The binder covers two helical stretches of Cilia- and flagella-associated protein 141, a surface on which aromatic and aliphatic side chains lie among polar and charged ones. It is a three-helix minibinder of 86 residues.

Target: MSAEKMTKLEENLQRAVALKKTVDRWRNFHIHCMWQTTLDQRRNLFAALRMKDTKEQELALSNKQLLVVRQAALHELFEKEYQQYQQELNQMGKAFYEERL

Starting design: MSEREIRRLIRLAARIIRILIEMLRFLAEFAGGRLRRNVDGYERLANEIIDELENDPNPTEESVREIMEMVGQLAQFVWEQLRRNQ

A model of the two together, with the target as the first chain:
């Protein structure tokens, strides 16, 4: 094996190690974010109980309606892109298992 | 799978990740600073991983599986945030 081939192999191994470390950081961060969401669910219940006047309730509802409309558009775009991914996998003849999103 | 096909799937997955991050940033405008910090973290880590995968001289089918796992995890977080706003 040539010295150039050994250097390329070492560079590829270093890249794979660095990627693995960043992927592990992503996974740990995701777990932490999901755990925080559980804690926030309890806080949201207490915040709703403390809401004091009808104007604050009406503004919160209006903002929520805006959120739903915008999220529906983004969700439709997500669905189109995910369907394209699945179609390209099928065209390549790959059975790529994916949990329903 | 050819290198060309692998790279196309990685680019498509990267677009999906960016859409999911956009959904979170819009939610963060209404939900407060913790969600904003979570979105910033997802975006930074996603950009690092996508950059590494797009610059990989020899991407594999495992590269595709890894980025699609990220898609699934990010989507899981997005759906949970949407449930909280029902």
């Amino acid at each position: 094996m040539s010295a150039e081939k050994m250097t390329k192999l070492e560079e590829n191994l270093q890249r794979a190690v660095a990627l693995k470390k960043t992927v592990d950081r992503w996974r740990n961060f995701h777990i932490h974010c999901m755990w925080q969401t559980t804690l926030d669910q309890r806080r949201n219940l207490f915040a709703a109980l403390r809401m004091k006047d009808t104007k604050e309730q009406e503004l919160a509802l209006s903002n929520k309606q805006l959120l739903v409309v915008r999220q529906a558009a983004l969700h439709e775009l997500f669905e189109k892109e995910y369907q394209q991914y699945q179609q390209e996998l099928n065209q390549m003849g790959k059975a790529f298992y994916e949990e329903r999103l | 799978m050819s290198e060309r096909e692998i790279r196309r799937l990685i680019r498509l997955a990267a677009r999906i990740i960016r859409i999911l991050i956009e959904m979170l940033r819009f939610l963060a405008e209404f939900a407060g600073g913790r969600l904003r910090r979570n979105v910033d973290g997802y975006e930074r880590l996603a950009n690092e991983i996508i950059d590494e995968l797009e610059n990989d001289p020899n991407p594999t089918e495992e590269s595709v599986r890894e980025i699609m796992e990220m898609v699934g995890q990010l989507a899981q977080f997005v759906w949970e945030q949407l449930r909280r706003n029902q």

All structures and binding changes here are computed from predicted interfaces, not measured. Edited residues always belong to the binder, and the partners they touch belong to the target. The starting design is the first lead.

## Step 1: R34N

R34N alters a helix 2 arginine that touches Q36 and pairs with D40, close to the target's positive R43. Predicted affinity holds steady, and the edit is not kept. The asparagine retains Q36 and hydrogen-bonds to D40, so relief from repulsion may offset the lost salt bridge.

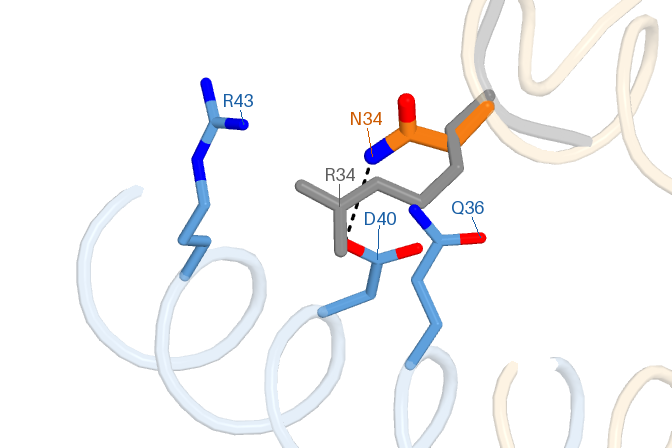
R34N, with the old side chain gray, the new one orange, and target Q36, D40 and R43 blue. Throughout, dashed lines are the polar contacts of just the one model drawn; some don't hold up in repeat predictions, and the text doesn't count them.

## Step 2: L74E

L74E places a charge in helix 3, where leucine rests against W26. The variant underperforms in silico. The glutamate keeps W26 and bonds with R27 and H30, but the pose shifts and binder M23 loses its backbone hydrogen bond to Q71. The new polar contacts apparently do not repay that disturbance.

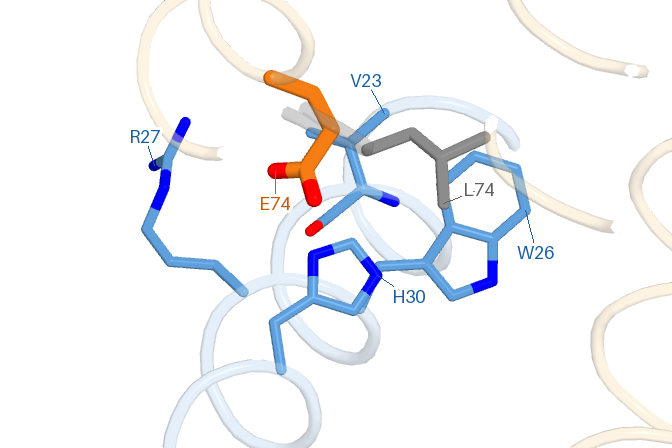
L74E with target V23, W26, R27 and H30, the old binder overlaid on the new pose.

## Step 3: L20V and L45Q

L20V shortens a helix 1 contact with F78, while L45Q replaces a helix 2 leucine lying against R25, W26 and F29. Predicted affinity falls sharply. Neither new residue keeps a stable contact, and the pose moves. Lost hydrophobic cover on both target helices is the likely cause.

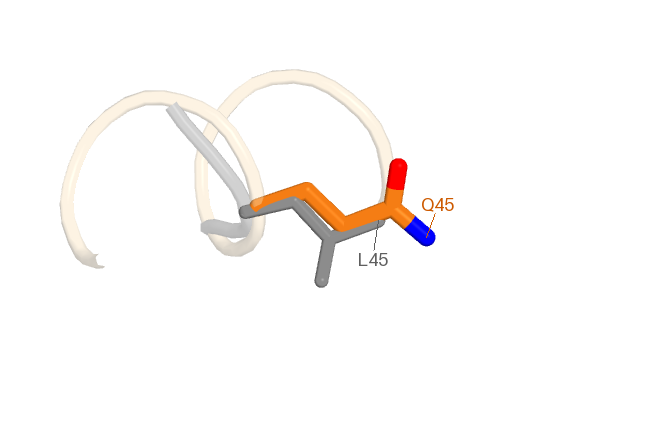
L45Q, the old binder overlaid on the new pose, with no target residue near enough to draw.

## Step 4: F26A, L53A and W79F

F26A removes a ring touching L67, R70 and Q71, L53A trims a contact with L19, and W79F shrinks a ring beside H75 and F78. The variant is predicted to bind far worse. No reliable pose emerges, so the cost of shrinking side chains on all three helices cannot be traced to particular contacts.

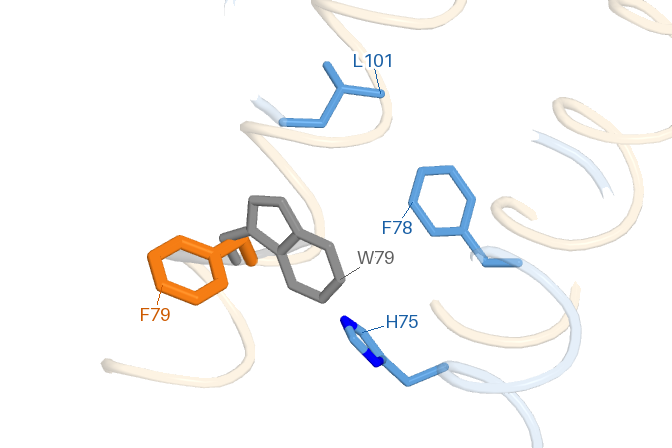
W79F with target H75, F78 and L101, the variant overlaid on the earlier pose.

## Step 5: L12I and Q73H

L12I reshapes a helix 1 contact with Q84 and Y85. In helix 3, Q73H replaces a glutamine that hydrogen-bonds to W26 and touches H30. The pair is expected to enhance affinity, and the variant becomes the current lead. Both positions keep their contacts, the histidine also lies against W26, and binder E52 gains a salt bridge to R15. Added ring packing may help, though neither edit is tested alone.

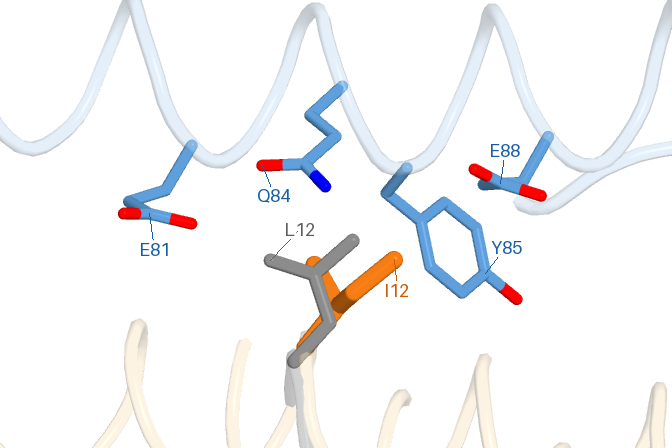
L12I with target E81, Q84, Y85 and E88.

## Step 6: R8M and L20I

In helix 1, R8M replaces the salt-bridge partner of E88, and L20I alters a contact with F78. Predicted binding is essentially unchanged, so the current lead stands. Methionine reaches M92, while binder R15 takes over the pairing with E88, perhaps compensating. Isoleucine, unlike the earlier valine, still reaches F78.

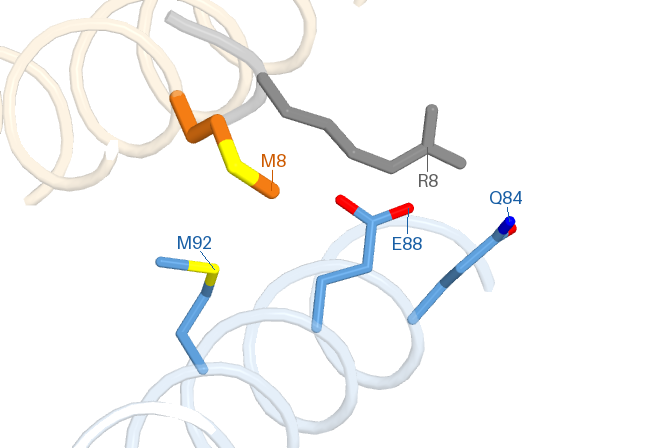
R8M with target Q84, E88 and M92.

## Step 7: M23L, Q76Y and E80H

M23L changes a helix 1 residue that touches L74 and H75 and makes a backbone hydrogen bond to Q71. Q76Y and E80H change two helix 3 neighbors of M34, the first also hydrogen-bonded to H30. Together they are predicted to diminish binding. Both rings still meet M34, but the H30 bond disappears and the leucine disengages, and either loss could contribute.

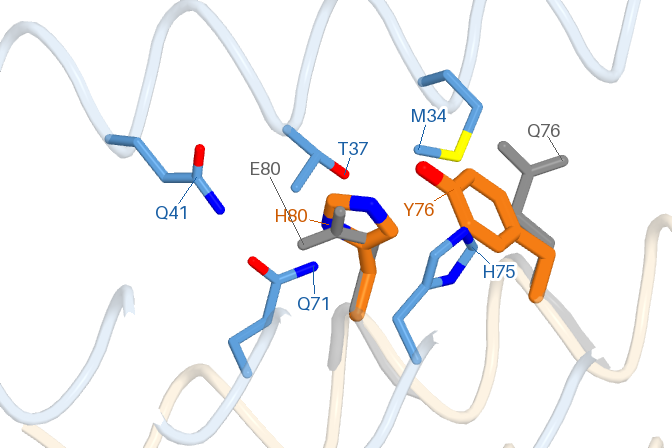
Q76Y and E80H with target M34, T37, Q41, Q71 and H75, the old binder overlaid on the new pose.

## Step 8: M1H, A46W and R83L

M1H alters the terminal contact with M92, A46W enlarges a helix 2 alanine facing W26, and R83L removes a helix 3 hydrogen bond to Q41. Predicted affinity falls steeply, and the binder cannot be placed with confidence. Crowding against W26 is plausible, but there are no contacts to confirm it.

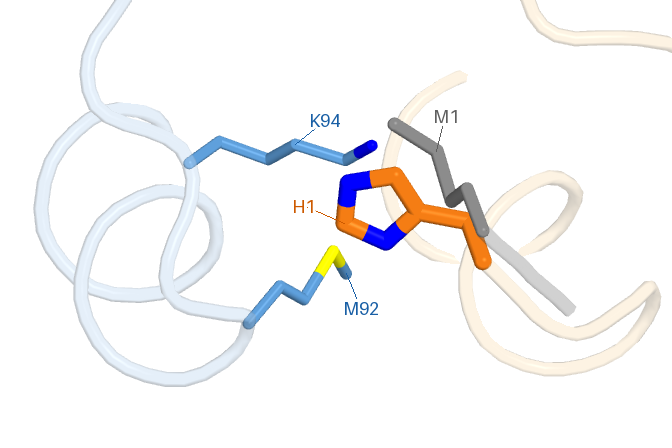
M1H with target M92 and K94, the variant overlaid on the earlier pose.

## Step 9: N55W and E80V

N55W enlarges a helix 2 residue that grazes R15, and E80V replaces a glutamate against M34. The variant matches the current lead in silico and is set aside. Tryptophan finds no lasting partner, while valine meets M34 and T37, suggesting that position 80 needs no charge.

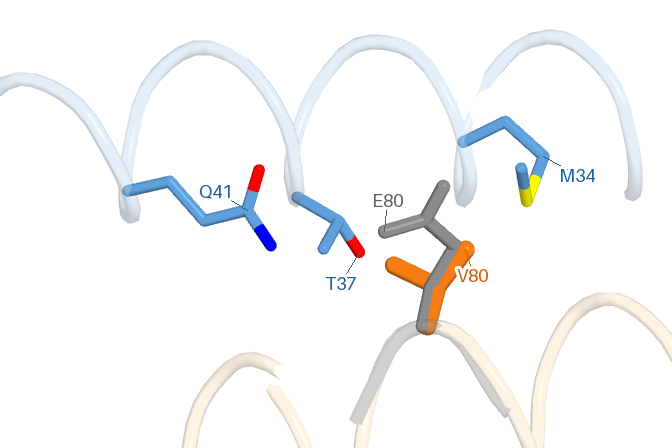
E80V with target M34, T37 and Q41.

## Step 10: V78Y

V78Y replaces a helix 3 valine that has no consistent target partner. The edit is predicted to boost binding and is carried forward. Tyrosine lies against H75 and hydrogen-bonds to both Q71 and H75. Its length and hydroxyl probably let it engage polar groups that valine cannot.

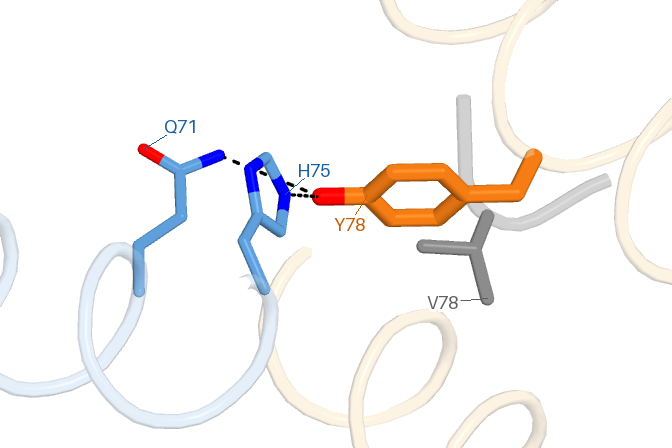
V78Y with target Q71 and H75.

## Step 11: L27F, L45V and V64K

L27F and V64K change residues that only brush Q71 and Y85, respectively, while L45V shortens the leucine spanning R25, W26 and F29. The combination is expected to reduce affinity. Phenylalanine finds the target's own L45, lysine makes no stable contact, and valine retains only W26. As in step 3, lost coverage from binder position 45 is a reasonable suspect.

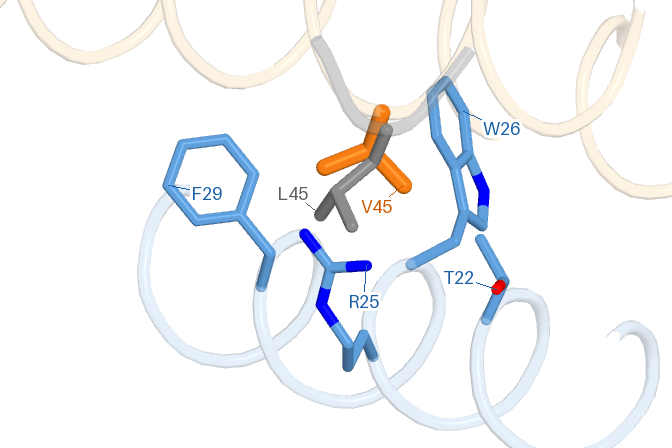
L45V with target T22, R25, W26 and F29.

## Step 12: N38Q

N38Q lengthens a helix 2 amide that touches C33 and hydrogen-bonds to Q36. Predicted affinity stays level, and asparagine is retained. Glutamine makes the same contacts, so either amide seems to fit.

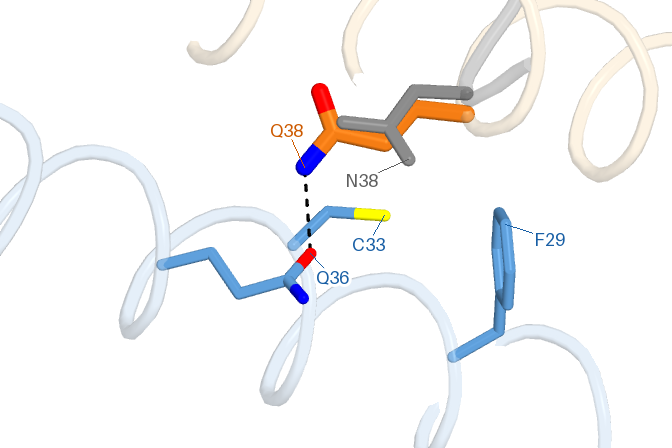
N38Q with target F29, C33 and Q36.

## Step 13: F26S, E52L and R84L

F26S removes the helix 1 ring against L67 and Q71. E52L replaces a helix 2 glutamate now only skimming R15 and L19, and R84L a helix 3 arginine touching T37. The variant outperforms the current lead in silico and replaces it.

Serine hydrogen-bonds to Q71, and binder L52 covers R15, A18 and L19. Binder L84 meets D40, Q41 and N44, with a backbone hydrogen bond to N44. The leucines plausibly extend packing at both ends of this target helix, though the credit cannot be divided among the edits.

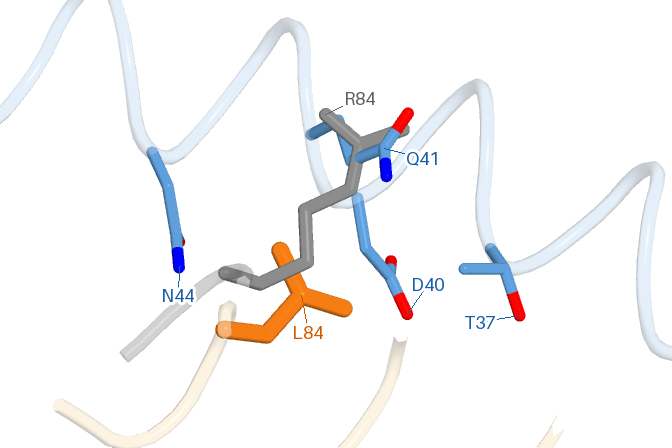
R84L with target T37, D40, Q41 and N44, the old binder overlaid on the new pose.

## Step 14: E5Y and E80N

E5Y alters a helix 1 contact with M92, and E80N a glutamate that now touches T37 and hydrogen-bonds to Q41. The variant is predicted to bind about equally well and is not adopted. Both replacements preserve those contacts, which likely explains the tolerance.

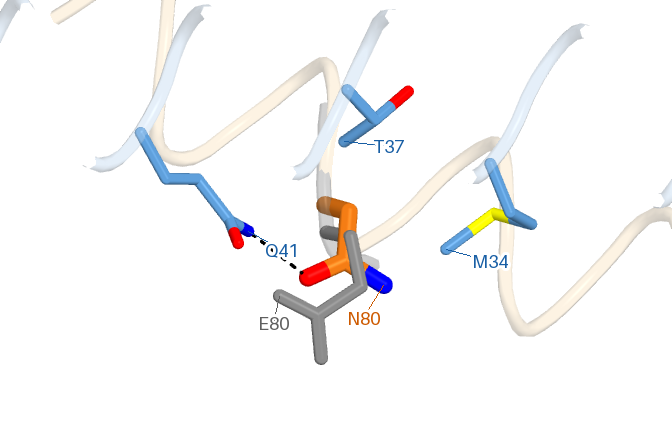
E80N with target M34, T37 and Q41.

## Step 15: L9Y, P57S and L74F

L9Y enlarges a helix 1 leucine among Y85, L89 and M92, P57S replaces a loop proline against R15, and L74F enlarges a neighbor of W26. Predicted affinity falls. The rings keep the same partners and serine hydrogen-bonds to N12, but binder R8 and I12 lose packing with E88 and Q84. Extra bulk may be displacing helix 1.

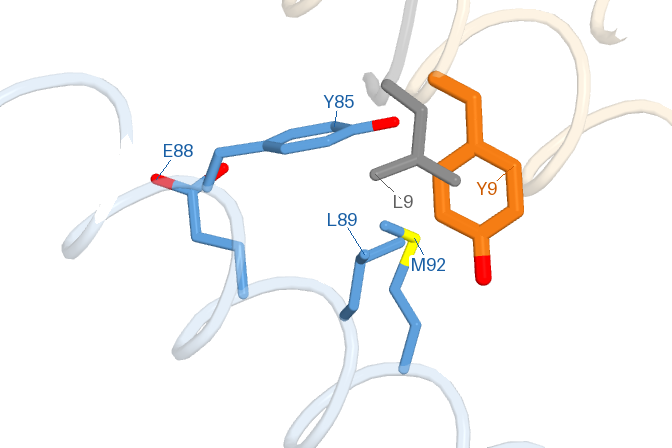
L9Y with target Y85, E88, L89 and M92.

## Step 16: I19F, N38Y and L52Y

I19F changes a helix 1 contact with L77, F78 and E81. N38Y replaces the amide bonded to Q36, and L52Y the leucine over R15, A18 and L19. This design is predicted to bind worse. Phenylalanine keeps its partners, but the Q36 hydrogen bond is lost and position 52 holds only L19, suggesting that the tyrosines fit poorly.

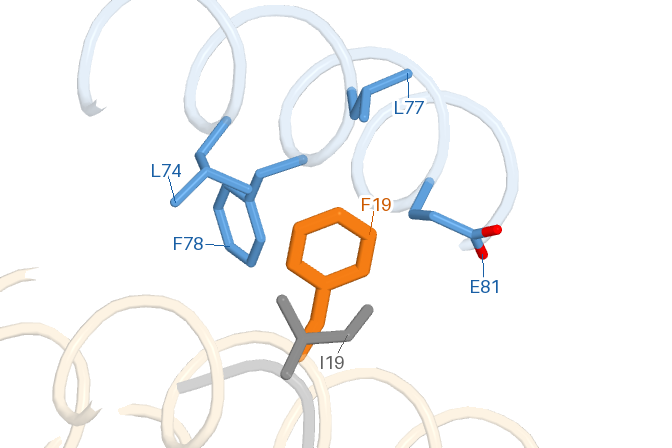
I19F with target L74, L77, F78 and E81.

## Step 17: N55Q, F77L and E80T

N55Q alters a glancing contact with R15, F77L a helix 3 ring against C33 and M34, and E80T the partner of T37 and Q41. Computed binding is comparable, and the current lead remains. Glutamine stays peripheral, leucine keeps M34, and threonine meets M34 and T37, perhaps offsetting the lost C33 and Q41 contacts.

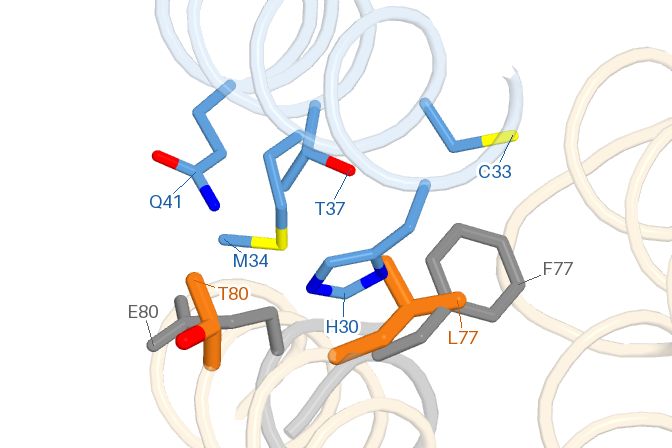
F77L and E80T with target H30, C33, M34, T37 and Q41.

## Step 18: I16Y and E22L

In helix 1, I16Y enlarges an isoleucine set among F78, E81 and Y82, while E22L changes a residue at the fringe of target L74. The pair underperforms in silico. Leucine remains marginal, tyrosine loses E81, and binder M1 and I12 shed contacts. The ring may be too large for this site.

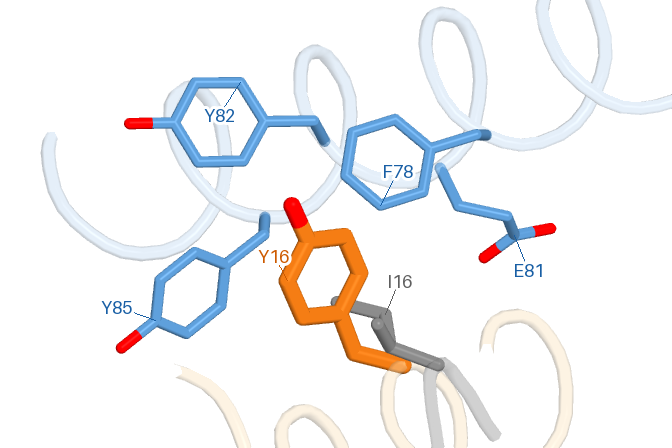
I16Y with target F78, E81, Y82 and Y85.

## Step 19: I16V, I19V and Y78T

I16V and I19V shorten the isoleucines covering L77, F78, E81 and Y82, and Y78T replaces the tyrosine bonded to Q71 and H75. The edits are expected to reduce affinity. The valines lose Y82 and E81, respectively, and threonine has no steady partner. Insufficient reach is the likely reason, consistent with step 10.

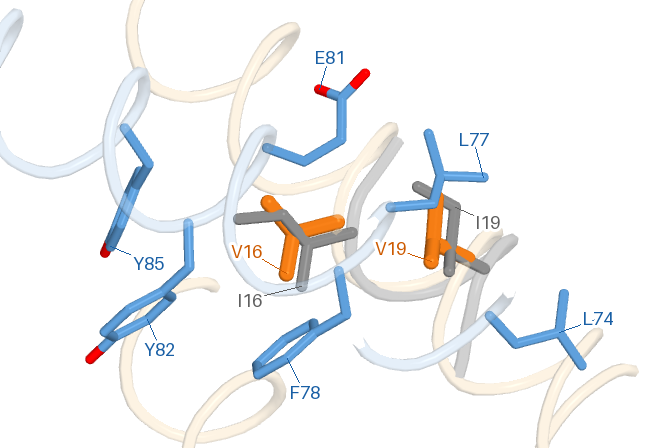
I16V and I19V with target L74, L77, F78, E81, Y82 and Y85.

## The resulting design

The best design comes from step 13. It carries L12I, F26S, E52L, Q73H, V78Y and R84L, and is predicted to bind far better than the start, with a confidently modelled interface.

Final design: MSEREIRRLIRIAARIIRILIEMLRSLAEFAGGRLRRNVDGYERLANEIIDLLENDPNPTEESVREIMEMVGHLAQFYWEQLRLNQ

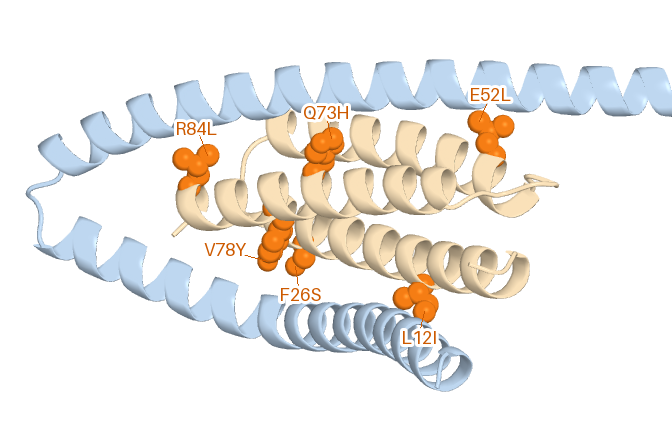
The final complex, with the target pale blue, the binder pale orange and changed side chains as orange spheres.

The predictions favor closely fitted hydrophobic cover around two target aromatics. Target W26 is surrounded by binder Y42, L45, A46, I49, M70, H73 and L74, and target F78 by binder I16, I19, L20 and M23. The clearest single gain comes from tyrosine at binder position 78, which reaches target Q71 and H75. Isoleucine at 12, serine at 26, histidine at 73 and leucines at 52 and 84 are favored within their combinations. Binder position 38 accepts either amide, and positions 5, 8, 34, 55 and 80 tolerate different chemistry.

The predictions disfavor a negative charge at binder position 74. Less certainly, because these edits come in groups, they disfavor short or polar residues at 45, valines at 16, 19 and 20, and large rings at 9, 16, 46 and 52.